User: The target is the tRNA threonylcarbamoyladenosine biosynthesis protein TsaE from Clostridiales Family XVII. Incertae Sedis.

Target sequence: MTTFRVDLTIASLDQLRRFAQRLAPLLTTGGVVLLDGPLGVGKTTLAKEIGRAIGVDGGMSSPTFDLLHVHETASLRIYHVDGYRLDDAREWDVLDLPAPGEADTLVLAEWGAALKPLYPDRLEIRLERDGEIRRAILTGHGDYWAHRLSMWAEGGQHGI

Starting binder: NMDIINFMTEFMEKAKTLEEYKKFMKENEEEFKEKFGPSSYEVAMEFDEEDFEQFKKFVEKNQ

Predicted complex (target, then binder):
Amino acid sequence: MTTFRVDLTIASLDQLRRFAQRLAPLLTTGGVVLLDGPLGVGKTTLAKEIGRAIGVDGGMSSPTFDLLHVHETASLRIYHVDGYRLDDAREWDVLDLPAPGEADTLVLAEWGAALKPLYPDRLEIRLERDGEIRRAILTGHGDYWAHRLSMWAEGGQHGI
Amino acid sequence: NMDIINFMTEFMEKAKTLEEYKKFMKENEEEFKEKFGPSSYEVAMEFDEEDFEQFKKFVEKNQ
């Protein structure tokens, strides 16, 4: 399976916001994005900043007692899922998530390891703590995401 | 759409370790690939310890 990897440093909340802004053009064509990393590392904060950057007015709220929040922009239907709150793996059945490749949809899942075999072509963003700094490890899985991520990384190298 | 998760849940219930999970997946490779495709099987076999523990958590309701 084709993959491409980019490692970045995020040293502040301001840099996290800028990271989300840089991601927006990568994500506005839709797809599946898994946010990974330990509890409290900032996955939910990143999801909220992504939502703001792609045009979800007021950002994305965390699912509280709901497992799934559906948001819409002018061009995307966004499925924000927090797998940490699921009590049973079979509860994924009731979420009615988009089929692989469904047009104009974005799945953004925290704690979504169970979804990986359902979406082989996906973007993974792992946040890790490194002292006071976070590392963001982006991995594009499959031909589509590996190519898109590689092009996105080249754009950043040219001073975007 | 979630049939793949239901299929895998049976193995996750039985497996005590990542190695046992992968053994069950290998024993059922042909059926899995026929139902869900070779790419999905490859991904399921590439689970690391963290992937296994996340999925196991949902099966065992250890939250």
């Amino acid at each position: 399976m084709t993959t491409f990897r980019v490692d970045l440093t995020i040293a502040s909340l301001d840099q996290l916001r800028r990271f989300a802004q840089r991601l927006a053009p990568l994500l506005t064509t839709g797809g599946v994005v898994l946010l990974d990393g330990p509890l409290g590392v900032g996955k939910t904060t990143l999801a909220k900043e992504i939502g703001r950057a792609i045009g979800v007015d007021g950002g994305m709220s965390s699912p509280t007692f709901d497992l799934l929040h559906v948001h819409e922009t002018a061009s995307l239907r966004i499925y924000h899922v927090d797998g940490y709150r699921l009590d049973d793996a079979r509860e994924w059945d009731v979420l009615d998530l988009p089929a692989p490749g469904e047009a104009d949809t974005l799945v953004l899942a925290e704690w979504g390891a169970a979804l990986k075999p359902l979406y082989p072509d996906r973007l993974e963003i792992r946040l890790e703590r490194d002292g006071e700094i976070r590392r963001a490890i982006l991995t594009g899985h499959g031909d589509y995401w590996a190519h898109r991520l590689s092009m996105w990384a080249e754009g950043g190298q040219h001073g975007i | 759409n979630m049939d793949i998760i239901n299929f895998m849940t049976e193995f996750m219930e039985k497996a005590k370790t990542l190695e046992e999970y992968k053994k069950f997946m290998k024993e059922n490779e042909e059926e899995f690939k026929e139902k869900f495709g070779p790419s999905s099987y490859e991904v399921a076999m590439e689970f690391d310890e963290e992937d296994f523990e996340q999925f196991k958590k949902f099966v065992e309701k250890n939250q």

All structures and binding outcomes here are computed predictions, not measurements.

What does D51E do in the binder's fourth helix?

Model: It is computed to be unfavorable, so the starting binder remains the parent sequence. D51 rests against target A113 and K116 and forms a salt bridge with K116. E51 keeps the charge, yet the complex cannot be modelled reliably, suggesting that side-chain length matters here.

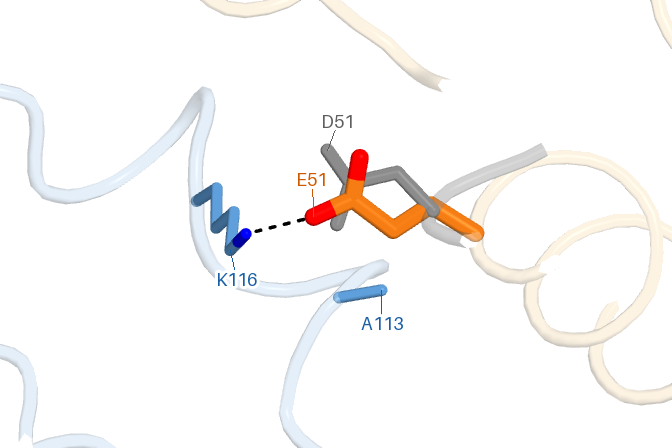
D51E beside target A113 and K116, with the old side chain gray, the new one orange and target residues blue. Dashes in these pictures mark polar contacts in a single prediction; a bond that most other predictions lack is treated as absent in the text.

User: What about D3S with K61R?

Model: The pair is computed to be strongly favorable and is carried forward. In the binder's opening loop, D3 has no stable contact, whereas S3 hydrogen-bonds to target D93. In helix 4, R61 keeps the lysine's packing against target D87 and adds hydrogen bonds to the backbone of Y84 and L86, a role that suits arginine's branched tip. Binder M2 loses contact with target W92, D93 and L97. Either edit could drive the gain.

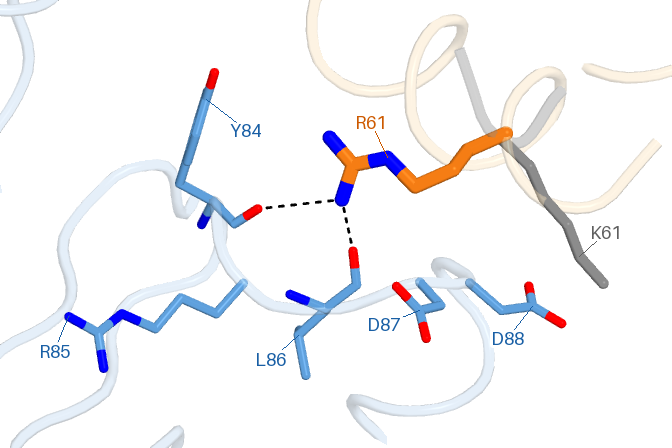
K61R with target Y84, L86 and D87.

User: And V43Y with F58Y?

Model: Together they are computed to be strongly unfavorable, and the parent sequence stays. V43, in helix 3, nestles among target M1, K116, P117 and P120, while F58, in helix 4, meets G83 and A89. The variant has no dependable placement. One or both sites may lack room for tyrosine.

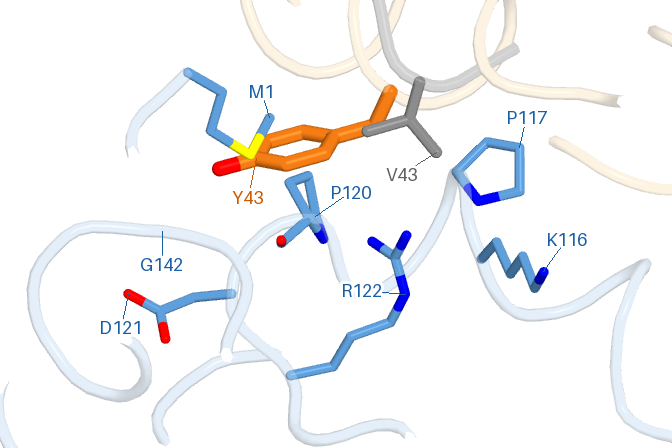
V43Y overlaid on the parent's pose, near target M1, K116, P117 and P120.

User: How does F58L fare?

Model: This edit is computed to be favorable and joins the parent sequence. Leucine keeps the contact with target A89 and trades G83 for L86, although binder N6 loses its hydrogen bond to target D93. A smaller aliphatic side chain seems to fit this patch better than a ring.

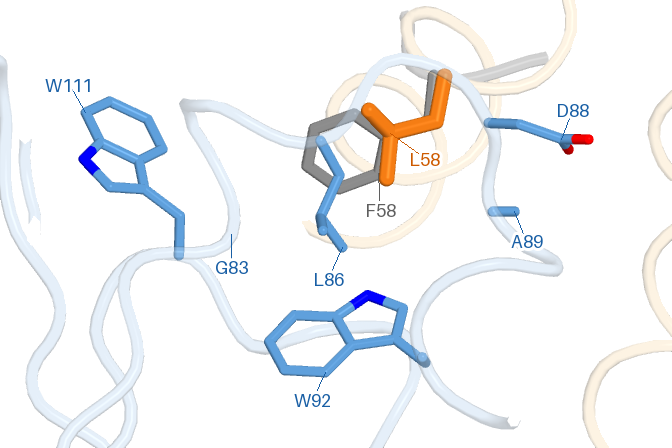
F58L among target G83, L86 and A89.

User: What happens with V43S and E50D?

Model: They are computed to be neutral and are not kept. S43 exchanges valine's packing for a hydrogen bond to target R122, perhaps an even trade. D50, in helix 4, preserves the salt bridge to target R126. Elsewhere, binder I5 gains contact with target D93 and A114, while binder D51 nears the like-charged target D36.

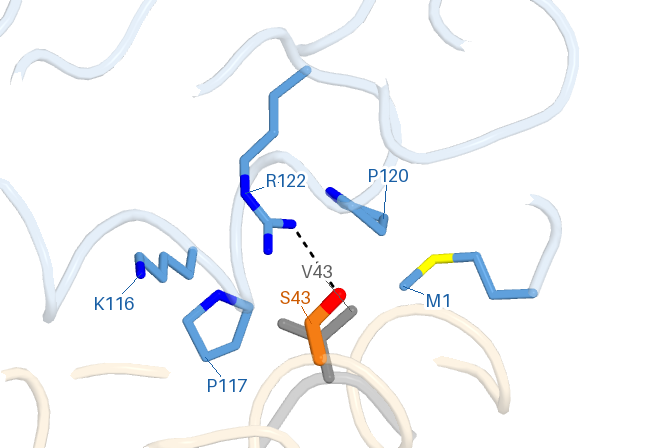
V43S with target K116, P117, P120 and R122.

User: What of S39R and E42Y, both in helix 3?

Model: This trial is computed to be strongly unfavorable, leaving the parent sequence unchanged. R39 still touches target P120 and adds a salt bridge to D121. However, Y42 loses glutamate's packing and backbone hydrogen bond with target M1. That loss may outweigh the new bridge, though the edits are not separated.

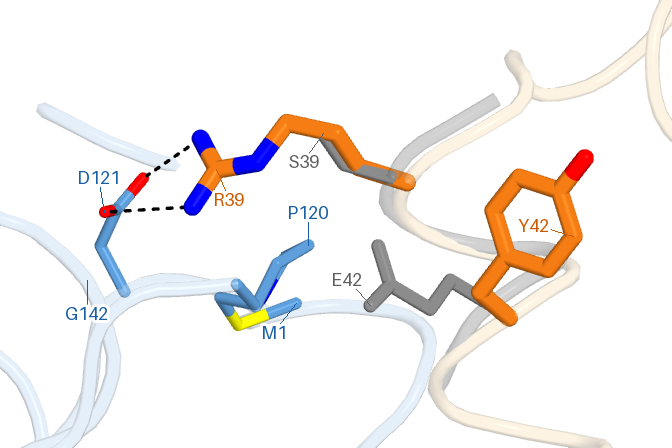
S39R and E42Y near target M1, P120 and D121.

User: And I4L with N6E, in helix 1?

Model: Computed to be favorable, both enter the parent sequence. L4 covers target P117 and L118 as isoleucine does. E6 still lies against target R90, but loses asparagine's hydrogen bond to it and sits near the negative D93. Those contacts don't explain the gain, although binder I5's added packing against target D93, A114 and L118 might.

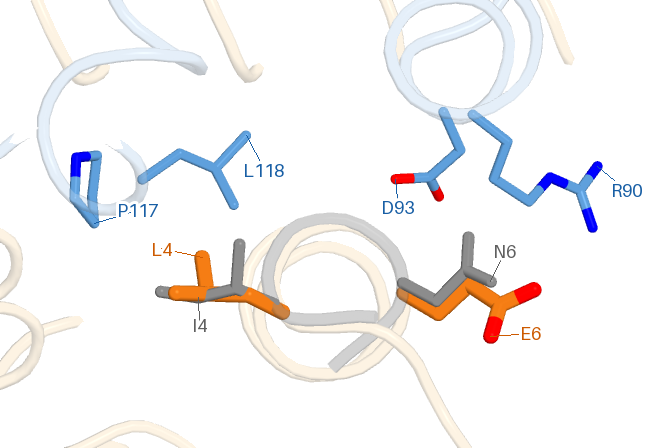
I4L and N6E with target R90, D93, P117 and L118.

User: What about N1S and N62G, at the binder's two ends?

Model: The combination is computed to be favorable and is adopted. Position 1 has no lasting contact either way. G62 replaces asparagine's packing on target D88 with a main-chain hydrogen bond to D87. Binder L58 now reaches target D88, and binder Q54 bonds to the backbone of target G112. Glycine may let helix 4 settle against the target's loop, though its effect is not isolated.

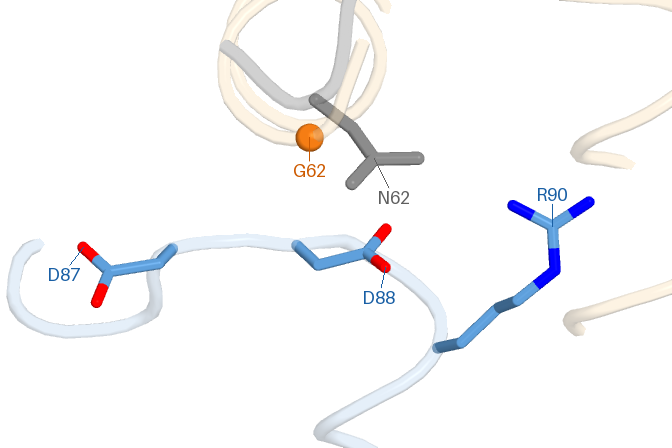
N62G beside target D87 and D88.

User: How do L4M and S39D compare?

Model: They are computed to make little difference, so the parent sequence stands. M4 keeps the hydrophobic contact with target P117 and L118, and D39 touches P120 as serine does.

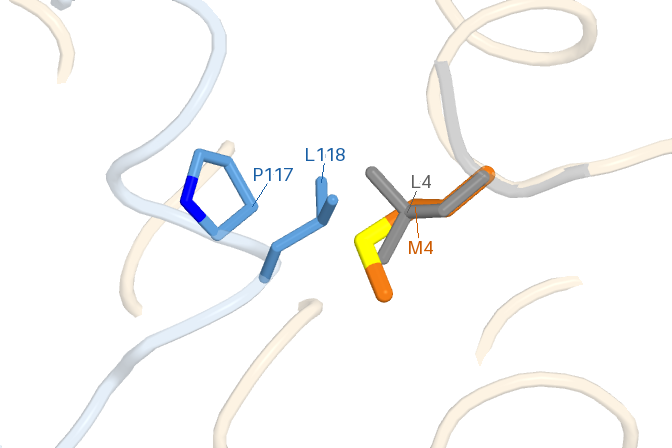
L4M against target P117 and L118.

User: And E50D alone?

Model: It too is computed to be neutral and is set aside. The shorter acid still pairs with R126 on a target strand, so either length appears to serve. Binder Q54 shifts a hydrogen bond from target G112 to D36.

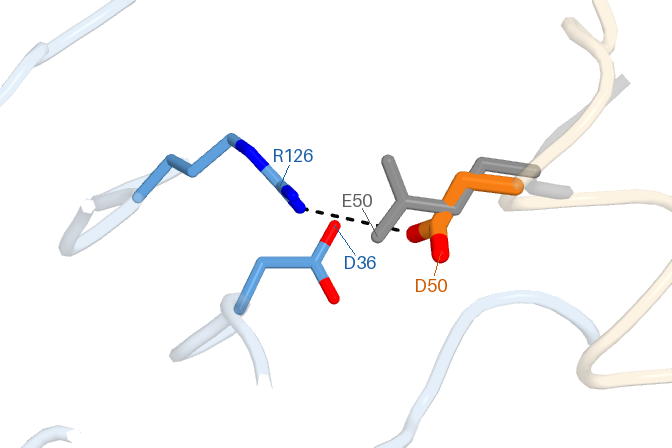
E50D with target D36 and R126.

User: What do L4W and R61V do?

Model: They are computed to be strongly unfavorable and are dropped. No reliable bound arrangement emerges. Tryptophan may be too bulky where L4 meets target P117 and L118, and valine's side chain cannot make R61's hydrogen bonds to target Y84 and L86. Either could be responsible.

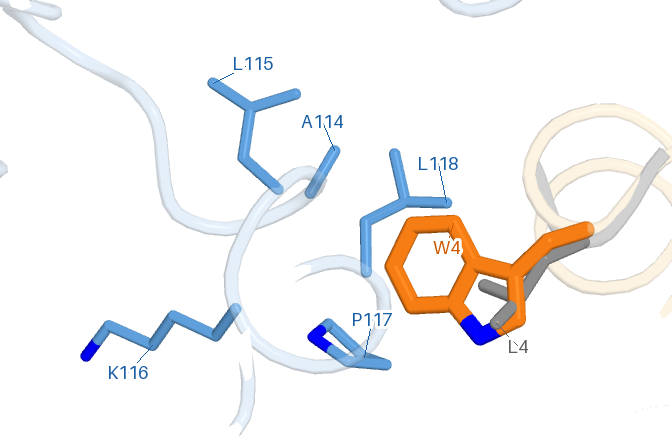
L4W overlaid on the parent's pose, near target P117 and L118.

User: What about L4I with F55I?

Model: The parent sequence stays, as this pair is computed to be neutral. I4 retains target P117 and L118. In helix 4, I55 keeps target A114 and swaps A89 for A113, apparently an equivalent nonpolar fit. Binder F47 takes over from D51 in packing against target K116.

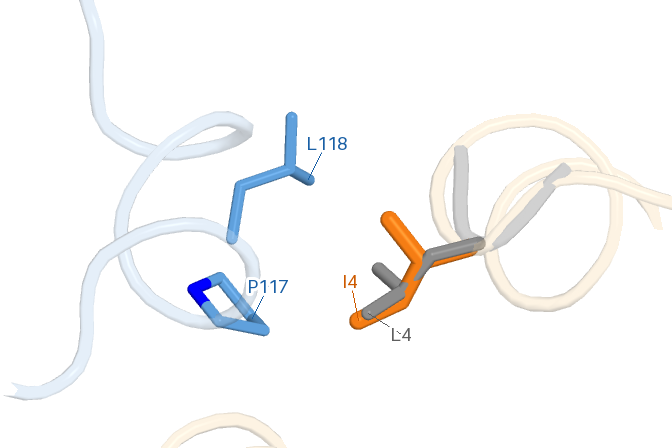
L4I against target P117 and L118.

User: And E50D with Q54N?

Model: The effect is computed to be negligible, and neither is kept. D50 again pairs with target R126. N54 still packs against target W111 and A113 but loses glutamine's hydrogen bonds to the G112 and A113 backbone, which therefore seem dispensable.

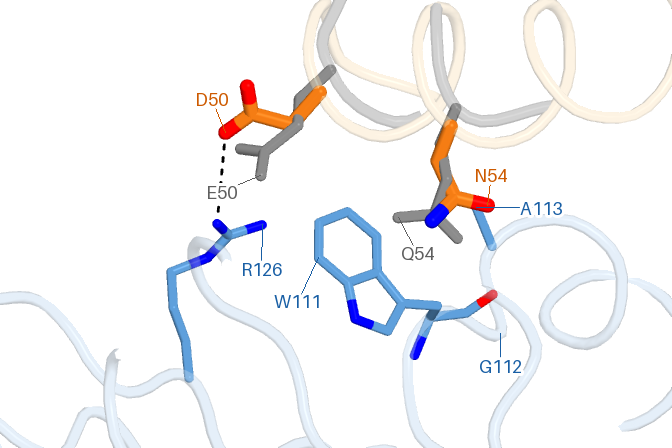
Q54N and E50D with target W111, G112, A113 and R126.

User: How does S39D combine with F55I?

Model: This trial is computed to be neutral, so nothing carries over. D39 touches target M1 as well as P120. I55 again moves from target A89 to A113 while holding A114, and binder F47 again replaces D51 in packing on target K116.

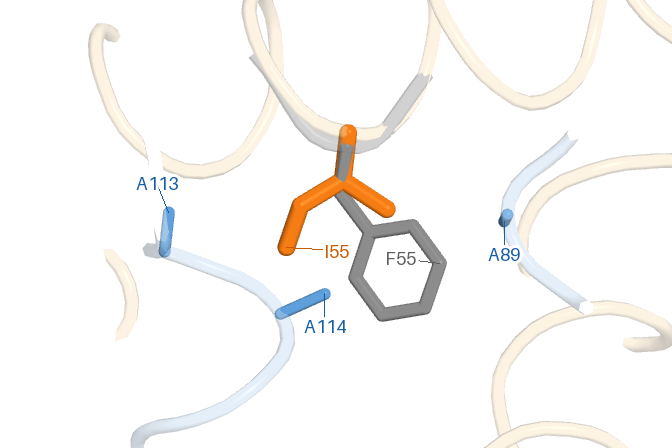
F55I among target A89, A113 and A114.

User: What about V43I with D51N?

Model: These edits are computed to be strongly unfavorable and are discarded. I43 keeps target K116, P117 and P120 but loses M1, and binder E42 loses its hydrogen bond to that methionine. Uncharged N51 touches target A113 and gives up the K116 salt bridge. Given D51E, position 51 plausibly needs both charge and short reach, but V43I may contribute.

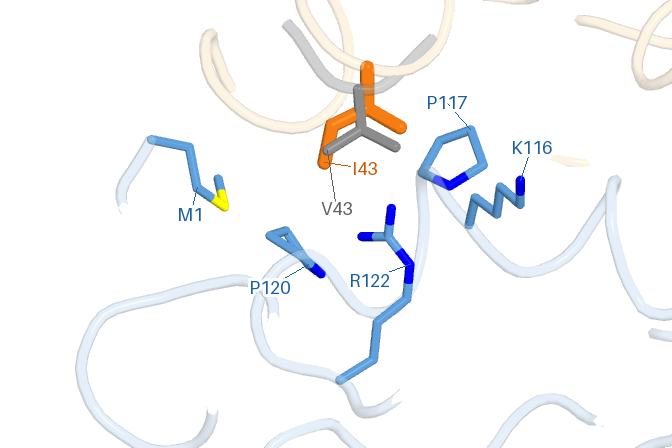
V43I near target M1, K116, P117 and P120.

User: And A44M, in helix 3?

Model: It is computed to be strongly unfavorable and is not kept. Both side chains touch only target P117, so the contacts don't explain the drop. Methionine may crowd a tight spot.

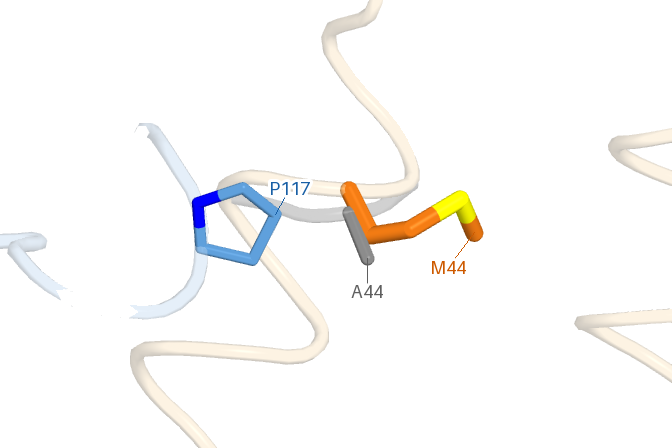
A44M against target P117.

User: Which design is best overall, and what does this target want?

Model: The best carries N1S, D3S, I4L, N6E, F58L, K61R and N62G, and is predicted to bind far better than the start.

Final binder: SMSLIEFMTEFMEKAKTLEEYKKFMKENEEEFKEKFGPSSYEVAMEFDEEDFEQFKKLVERGQ

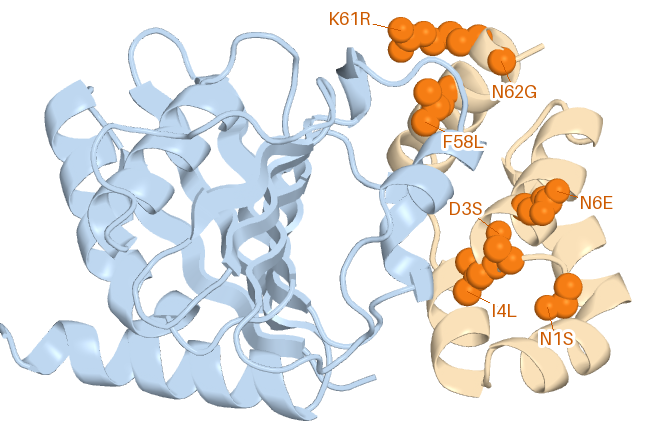
The final complex, with the target pale blue, the binder pale orange and changed side chains as orange spheres.

The predictions favor nonpolar cover around target P117 and L118, supplied by binder L4, I5, M8, V43, A44 and F47. Position 4 accepts leucine, isoleucine or methionine, while 43 and 44 seem best kept small. Near target A89 and A114, they favor leucine at binder 58 and allow phenylalanine or isoleucine at 55.

Among polar contacts, they favor binder D51 against target K116, either acid at 50 against R126, and E42 against M1. The best design also uses S3 to reach target D93, and R61 and G62 to hold the backbone at target Y84, L86 and D87, though each arrives with another edit.

The predictions argue against lengthening binder D51 or putting methionine at 44. Paired edits also suggest avoiding added aromatics at 4, 42, 43 and 58, arginine at 39, isoleucine at 43, and loss of the charge at 51 or the arginine at 61.